Mutating an antibody Fv against a sunflower SUMO-like domain

The target is the putative rad60/SUMO-like domain, ubiquitin-related domain protein of Helianthus annuus.

Target sequence (residues unprefixed): MDNKISESGDSIKVIVKDQHDVKMYFMMKKDVPVKKLLLDYCRRQRLVFREVNFLLNGSRFQPHLTPNELEMETGDEFEAMSPVLGGAGA

Starting Fv (heavy chain H:, light chain L:, each numbered sequentially): VH: EVQLQESGPGLVQPSQSLSITCTVSGFSLSRYEVHWVRQSPGKGLEWLGVILARGKAHYNAAFISRLSISKDNSKSQVFFKMNSLQTNDTAIYFCVRVNGTHLVLFYWGQGTLVTVSA VL: DVLMTQTPLSLPVSLGDQASISCRSSQTLQAYPYGDELEWYLQKPGQSPKLLIYKASNRASGVPDRFSGSGSGTDFTLKISRVEAADLGVYYCFQNLVYPFTFGGGTKLEIK

The predicted pose of the binder on its target:
Amino acid sequence: MDNKISESGDSIKVIVKDQHDVKMYFMMKKDVPVKKLLLDYCRRQRLVFREVNFLLNGSRFQPHLTPNELEMETGDEFEAMSPVLGGAGA
Amino acid sequence: EVQLQESGPGLVQPSQSLSITCTVSGFSLSRYEVHWVRQSPGKGLEWLGVILARGKAHYNAAFISRLSISKDNSKSQVFFKMNSLQTNDTAIYFCVRVNGTHLVLFYWGQGTLVTVSA
Amino acid sequence: DVLMTQTPLSLPVSLGDQASISCRSSQTLQAYPYGDELEWYLQKPGQSPKLLIYKASNRASGVPDRFSGSGSGTDFTLKISRVEAADLGVYYCFQNLVYPFTFGGGTKLEIK
Repeated sequence: MDNKISESGDSIKVIVKDQHDVKMYFMMKKDVPVKKLLLDYCRRQRLVFREVNFLLNGSRFQPHLTPNELEMETGDEFEAMSPVLGGAGA
Repeated sequence: EVQLQESGPGLVQPSQSLSITCTVSGFSLSRYEVHWVRQSPGKGLEWLGVILARGKAHYNAAFISRLSISKDNSKSQVFFKMNSLQTNDTAIYFCVRVNGTHLVLFYWGQGTLVTVSA
Repeated sequence: DVLMTQTPLSLPVSLGDQASISCRSSQTLQAYPYGDELEWYLQKPGQSPKLLIYKASNRASGVPDRFSGSGSGTDFTLKISRVEAADLGVYYCFQNLVYPFTFGGGTKLEIK
């Protein structure tokens, strides 16, 4: 049953929160680079990706890696630091 | 074929502990999380907790002080332990594997009835 | 914790009637890029629960098209267009966005 429904790969649910603890919840595939999710977050929040410092569970990480490579699980959090850059009017 | 089967004690006296083993087949516990749900006459379905593929657990807040979920990947077994049972803990207890793409409660065990009675 | 409130608690119907069940959450269930993390389950007596609807409006495999889910944010509805005897049992909404995950209180669909 799972194989028929899971035709596009396994997923996790992750959180991106800003410095004010405002959370957005994302579903993503475990074999897709996390940068894709972070770019989507930046687009929705009107931020410039290169101007935001992201942490994963409080630590630095390489955005081109996938959740599988980063050993992520549902409930993991990205923290977006520096909310005033890139988002205002750009 | 994905299968889950719960094995529990049937009858438990008040204040005692409950131990249920969920034996799984057709998938690896290192790859898939397993949830616990119970069904009682008074409260219907209640989500009790989950053990994630890497071993971290999350619990329903009402149960966190008395519930522990663990597993042994090599034995394909998940262990559910709940302390300080009372009569309102009488329920059918299920272990459940999610569908991997949508993370929905899709593969259910048949459930094991636990009766808490003096 | 996210509170899930279902109404009604009991829904007596005649076979062939339309049934409608409401579920409200205490916070938004919106996830990105796809929809709301709201599911509907049916439990018949003596059986394990069965998934009917996921992401608020998608029918699970094998679920008849007389079942439909709708709503977004905090307000969700399950409809059954023509109730059959096989549809009787207890319906639950469930959120799986925020730990701890939570079920609604259930709605018993029963014959008048």

All structures and binding changes here are computed predictions, not measurements.

1. H:G100D + H:T101I changes CDR-H3, where both original residues hydrogen-bond through their backbones to Ser11 and H:Thr101 also bonds to the Gly9 backbone. Following these mutations, the Fv is predicted to bind far more weakly than the reference (the best design so far, here the starting one). The Ser11 bonds survive, but isoleucine has no hydroxyl for Gly9, and H:Asp100 sits near the similarly charged Asp10. Either could be responsible.

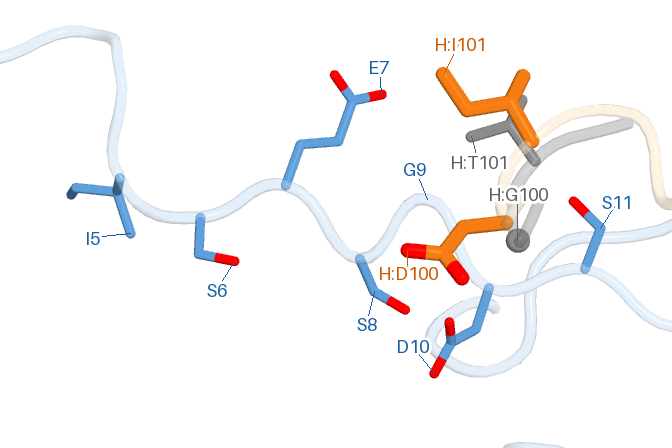
H:G100D + H:T101I beside target Ile5 to Ser11, with old side chains gray, new ones orange and target residues blue. Only one of the repeated predictions is pictured each time, with dashes for its possible hydrogen bonds; only those that persist from model to model count as bonds in the text.

2. H:Y107H + L:L97Y replaces a tyrosine with no lasting target contact and a leucine resting on Tyr25. Predicted affinity sinks far below the reference. The variant cannot be placed reliably on the target, so contacts offer no explanation.

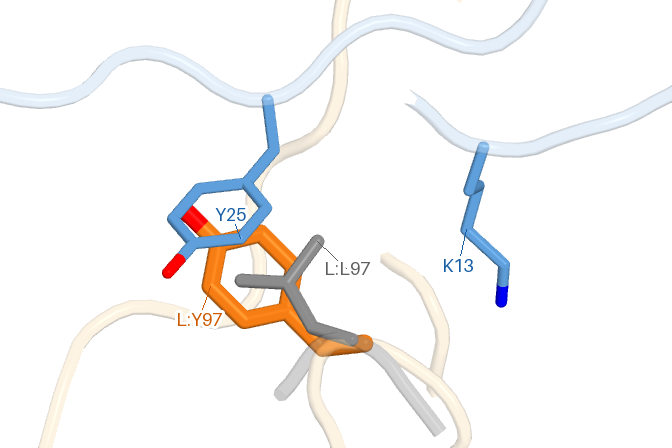
L:L97Y with target Lys13 and Tyr25.

3. L:A31M lengthens a CDR-L1 alanine that lies against Tyr25. For this variant, the modelled interface binds better, and it becomes the reference. L:Met31 spreads across Lys13, Tyr25, Phe26 and Met27. Its flexible, nonpolar side chain probably buries more of these strands, outweighing a few lost heavy-chain contacts.

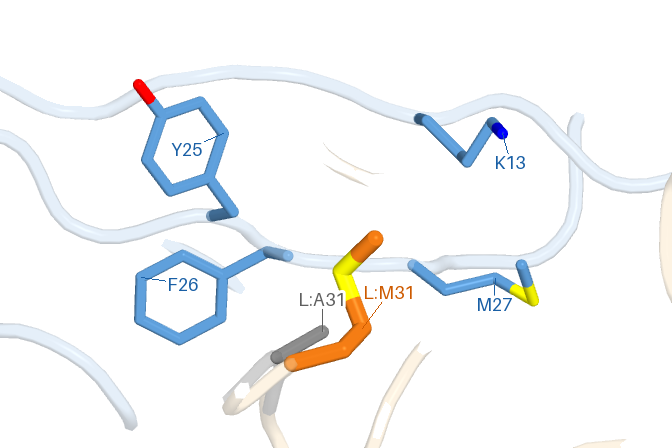
L:A31M with target Lys13, Tyr25, Phe26 and Met27.

4. H:Y32W + L:P33E replaces a tyrosine grazing Asp10 and a proline whose backbone hydrogen-bonds to Arg44. The computed result for binding is a large loss relative to the reference. No dependable pose emerges, leaving the cause open.

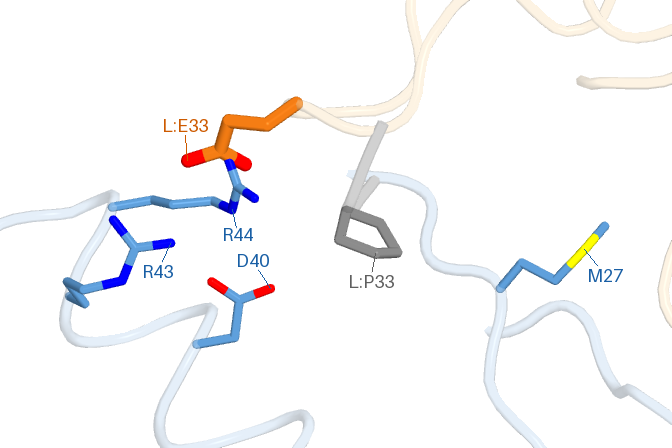
L:P33E laid onto the earlier design's pose, near target Asp40, Arg43 and Arg44.

5. L:M31Y puts a ring where methionine meets Lys13, Tyr25, Phe26 and Met27. Following this mutation, the Fv is predicted to bind far more weakly. Its placement is uncertain, but tyrosine may be too bulky and rigid for a site that accepts alanine and prefers methionine.

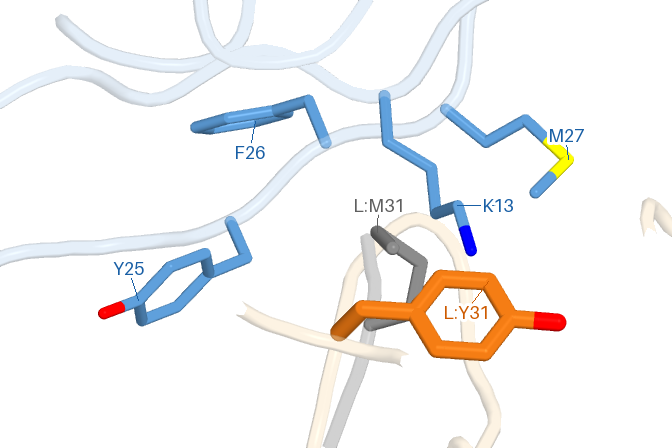
L:M31Y with target Lys13, Tyr25, Phe26 and Met27.

6. H:N99T + L:P33M changes an asparagine brushing Ile5 and Ser6, and the proline bonded to Arg44. Expected affinity falls far below the reference. H:Thr99 only skims Glu7, L:Met33 holds no stable contact, and neighbouring L:Tyr32 loses its backbone bond to Met27. Proline's rigidity may help shape CDR-L1, though H:Thr101 also loses its Gly9 bond.

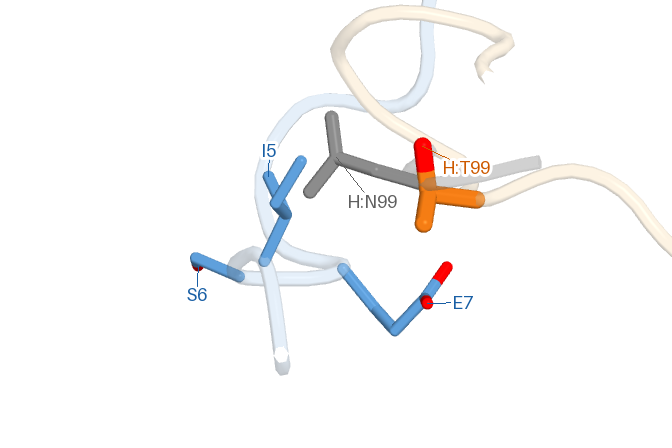
H:N99T with target Ile5, Ser6 and Glu7.

7. H:R31Y + H:N99V replaces an arginine salt-bridged to Asp10 and the asparagine near Ile5 and Ser6. For this variant, the modelled interface binds far worse. H:Val99 leans on Ile5, but the salt bridge goes, as do the bonds from H:Gly100 to Ser11 and H:Thr101 to Gly9. A shift of CDR-H3 along the target may explain the loss.

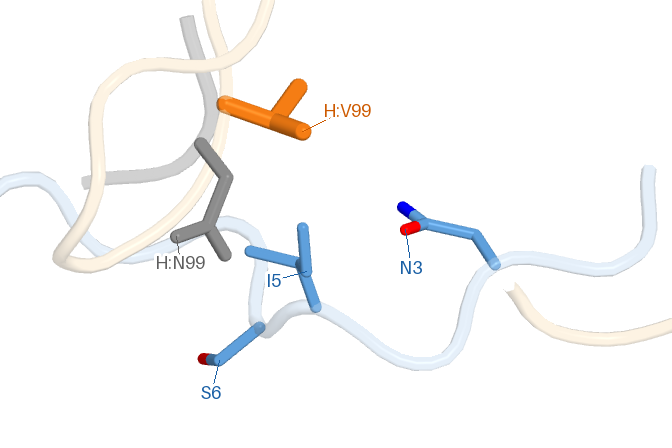
H:N99V with target Asn3, Ile5 and Ser6.

8. L:Y32F + L:P33G changes the Arg44-bonded proline and the adjacent tyrosine, which contacts Met24, Phe26 and Arg44 and pairs backbones with Tyr25 and Met27. Binding is computed to show a loss relative to the reference. L:Phe32 keeps the packing, but the backbone bonds to Met27 and Arg44 disappear, perhaps because glycine loosens the loop.

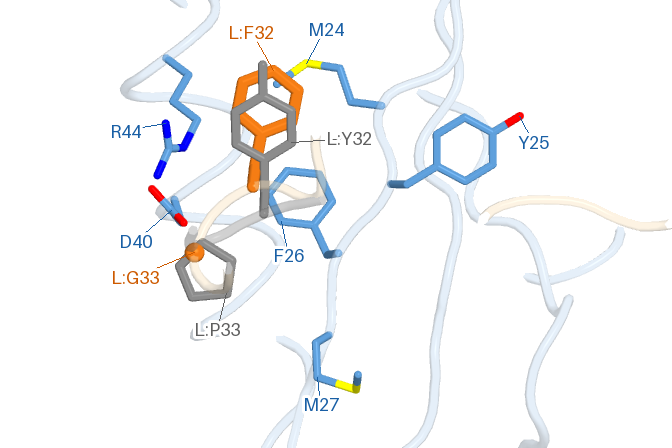
L:Y32F + L:P33G with target Met24 to Met27, Asp40 and Arg44.

9. H:E33D shortens a CDR-H1 glutamate that just reaches Thr74. Following this mutation, the Fv is predicted to bind about as strongly as before, and the reference stands. H:Asp33 makes no persistent contact, suggesting that the original touch matters little.

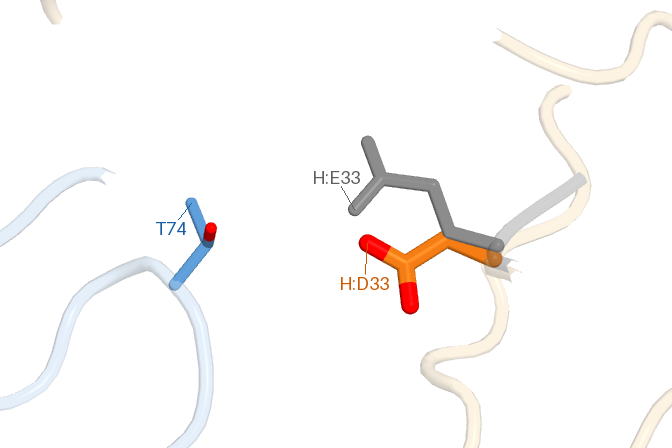
H:E33D with target Thr74.

10. H:R31S + L:K55M replaces the arginine paired with Asp10 and a lysine lying against Met27. Predicted affinity stays roughly level with the reference, which is retained. Both contacts vanish, while H:Phe106 meets Ile5 and L:Ser61 meets Lys4. The salt bridge seems dispensable, or at least replaceable.

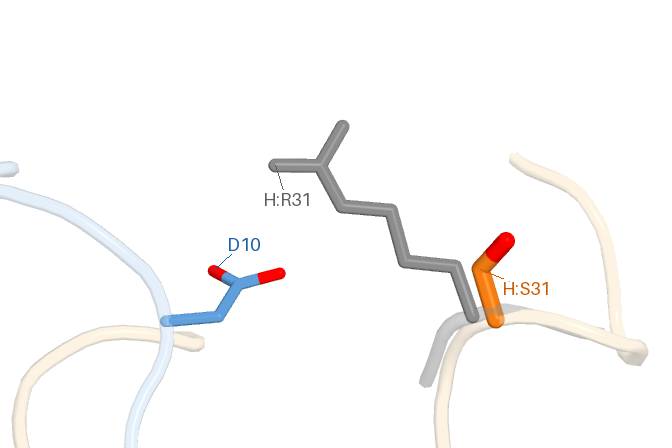
H:R31S with target Asp10.

11. H:F106K + L:Q30Y changes a phenylalanine resting on Met1 and a glutamine grazing Tyr25. For this variant, the modelled interface binds far worse. H:Lys106 finds no steady partner, L:Tyr30 still only grazes Tyr25, and hydrogen bonds to Gly9 and Arg44 are lost elsewhere. Position H:106 may need a nonpolar residue, although its effect is not isolated.

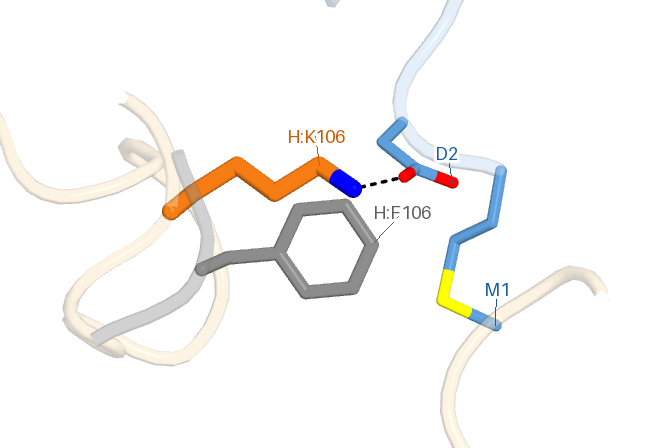
H:F106K with target Met1 and Asp2.

12. H:K56R + L:F101Y changes residues in light contact with Glu73 and Lys13, respectively. The computed result for binding is a gain over the reference, and both mutations carry forward. H:Arg56 still skims Glu73, L:Tyr101 brushes Thr74 as well as Lys13, and H:Phe106 and L:Ser61 pick up Lys4. These modest changes do not clearly explain the gain.

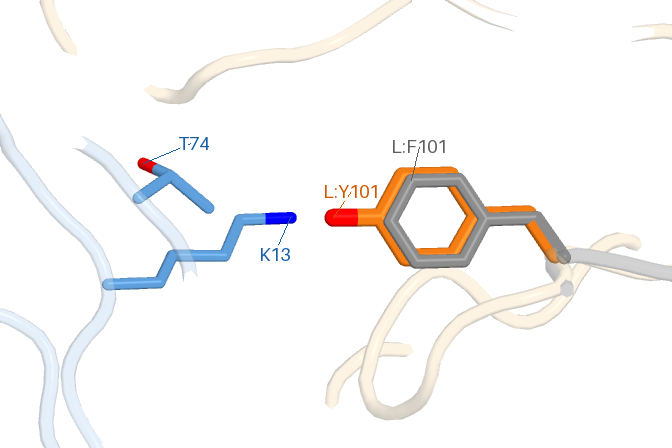
L:F101Y with target Lys13 and Thr74.

13. L:P33N + L:V98E replaces the proline bonded to Arg44 and a valine set against Tyr25. Following these mutations, the Fv is predicted to bind more weakly. L:Asn33 hydrogen-bonds to Asp40 and Arg44, and L:Glu98 to Tyr25, but CDR-H3 loses contacts with Ile5 and Ser8. The new bonds may not repay those losses and the cost of stripping water from polar groups.

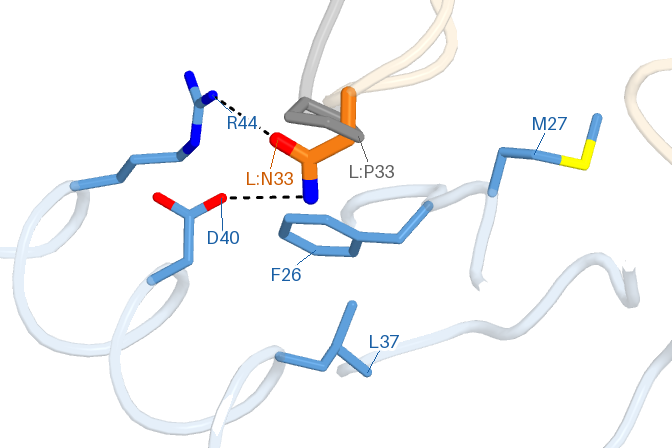
L:P33N with target Phe26, Met27, Asp40 and Arg44.

14. H:F106I + L:E37V replaces a phenylalanine now touching Asn3, Lys4 and Ile5, and a glutamate salt-bridged to Lys13. Predicted affinity rises above the reference, and this variant takes its place. H:Ile106 keeps Asn3 and Lys4, while L:Val37 scarcely reaches Lys13. Elsewhere, Glu7 gains a salt bridge from H:Arg31 and a hydrogen bond from H:Tyr32, and H:Asn99 bonds to the Ile5 backbone. The pair probably lets the target's N-terminal loop settle more closely.

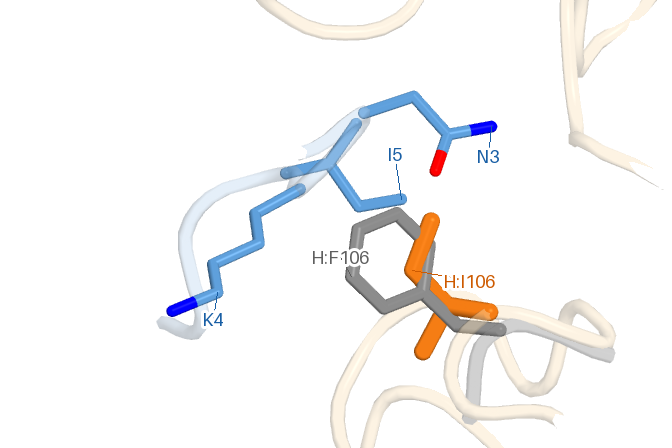
H:F106I with target Asn3, Lys4 and Ile5.

15. H:R56K + H:T101Y changes an arginine now salt-bridged to Asp76 and the threonine bonded to Ser8, Gly9 and Ser11. For this variant, the modelled interface binds worse. H:Tyr101 keeps Ser11 and reaches Lys29, but the Ser8 and Gly9 bonds, the Asp76 bridge and several Glu7 contacts disappear. Threonine's short reach probably suits the target loop better, though losing the arginine may contribute.

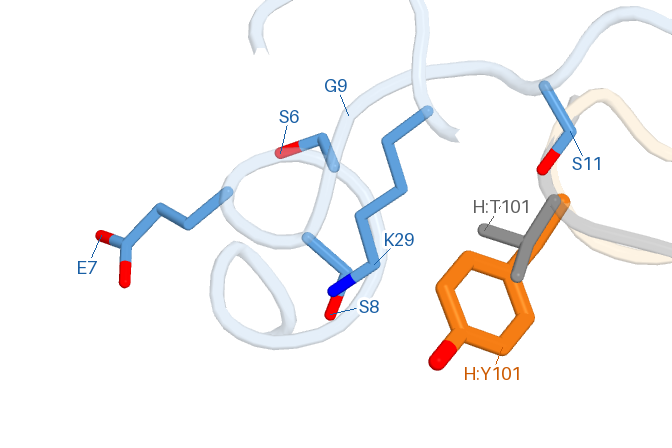
H:T101Y with target Ser8, Gly9, Ser11 and Lys29.

16. L:A60L enlarges a CDR-L2 alanine that touches Ile5. Computed binding is about at parity with the reference, so the mutation is not kept. L:Leu60 adds contact with Asn3, perhaps offset by loss of the H:Arg31 bridge to Glu7 and the H:Asn99 bond to Ile5.

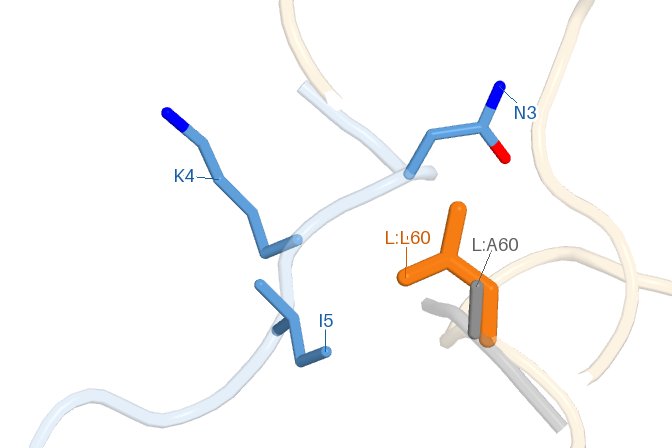
L:A60L with target Asn3, Lys4 and Ile5.

17. L:Y32D replaces the tyrosine that sits against Met24, Phe26 and Arg44 and pairs backbones with Tyr25 and Met27. Following this mutation, the Fv is predicted to bind far more weakly. L:Asp32 makes only glancing contacts and loses both backbone bonds. Despite the nearby positive Arg44, a small acid apparently cannot replace the ring on this largely nonpolar patch.

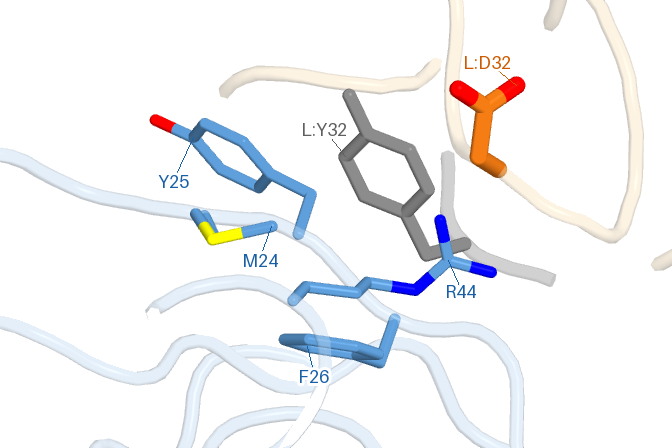
L:Y32D with target Met24, Tyr25, Phe26 and Arg44.

The best design is the reference from trial 14, carrying H:K56R + H:F106I + L:A31M + L:E37V + L:F101Y. It is predicted to bind far better than the starting Fv, with a confidently modelled interface.

Final sequence: VH: EVQLQESGPGLVQPSQSLSITCTVSGFSLSRYEVHWVRQSPGKGLEWLGVILARGRAHYNAAFISRLSISKDNSKSQVFFKMNSLQTNDTAIYFCVRVNGTHLVLIYWGQGTLVTVSA VL: DVLMTQTPLSLPVSLGDQASISCRSSQTLQMYPYGDVLEWYLQKPGQSPKLLIYKASNRASGVPDRFSGSGSGTDFTLKISRVEAADLGVYYCFQNLVYPYTFGGGTKLEIK

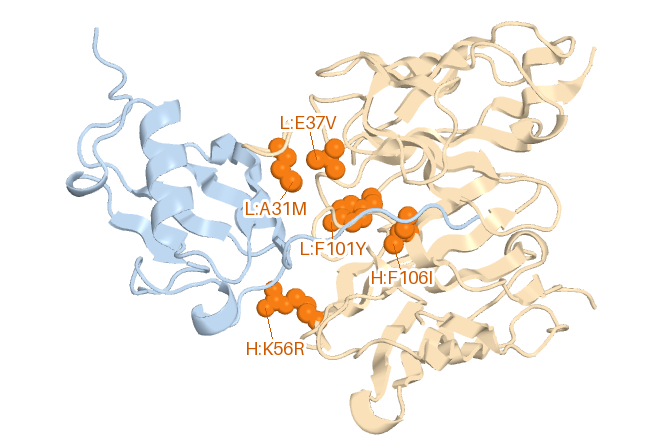
The final complex, with the target pale blue, the binder pale orange and side chains that differ from the start as orange spheres.

On the target's Met24 to Met27 strand, the predictions favor flexible, nonpolar methionine at L:31 and an aromatic ring at L:32, whose backbone pairs with the strand. Single mutations support both choices. Proline at L:33 also appears preferable, though it is only ever replaced alongside another mutation.

Along the N-terminal loop and Ser11, they favor keeping the small H:Gly100 and the hydrogen-bonding H:Asn99 and H:Thr101, with a nonpolar residue at H:106. This evidence comes from pairs, as does the support for H:Ile106 with L:Val37 and for H:Arg56, near Asp76, with L:Tyr101.

The predictions disfavor tyrosine at L:31, aspartate at L:32 and, less certainly, an acid beside Asp10 or lysine at H:106. Preserving the packing and backbone hydrogen bonds seems to matter more than keeping the salt bridges to Asp10 and Lys13.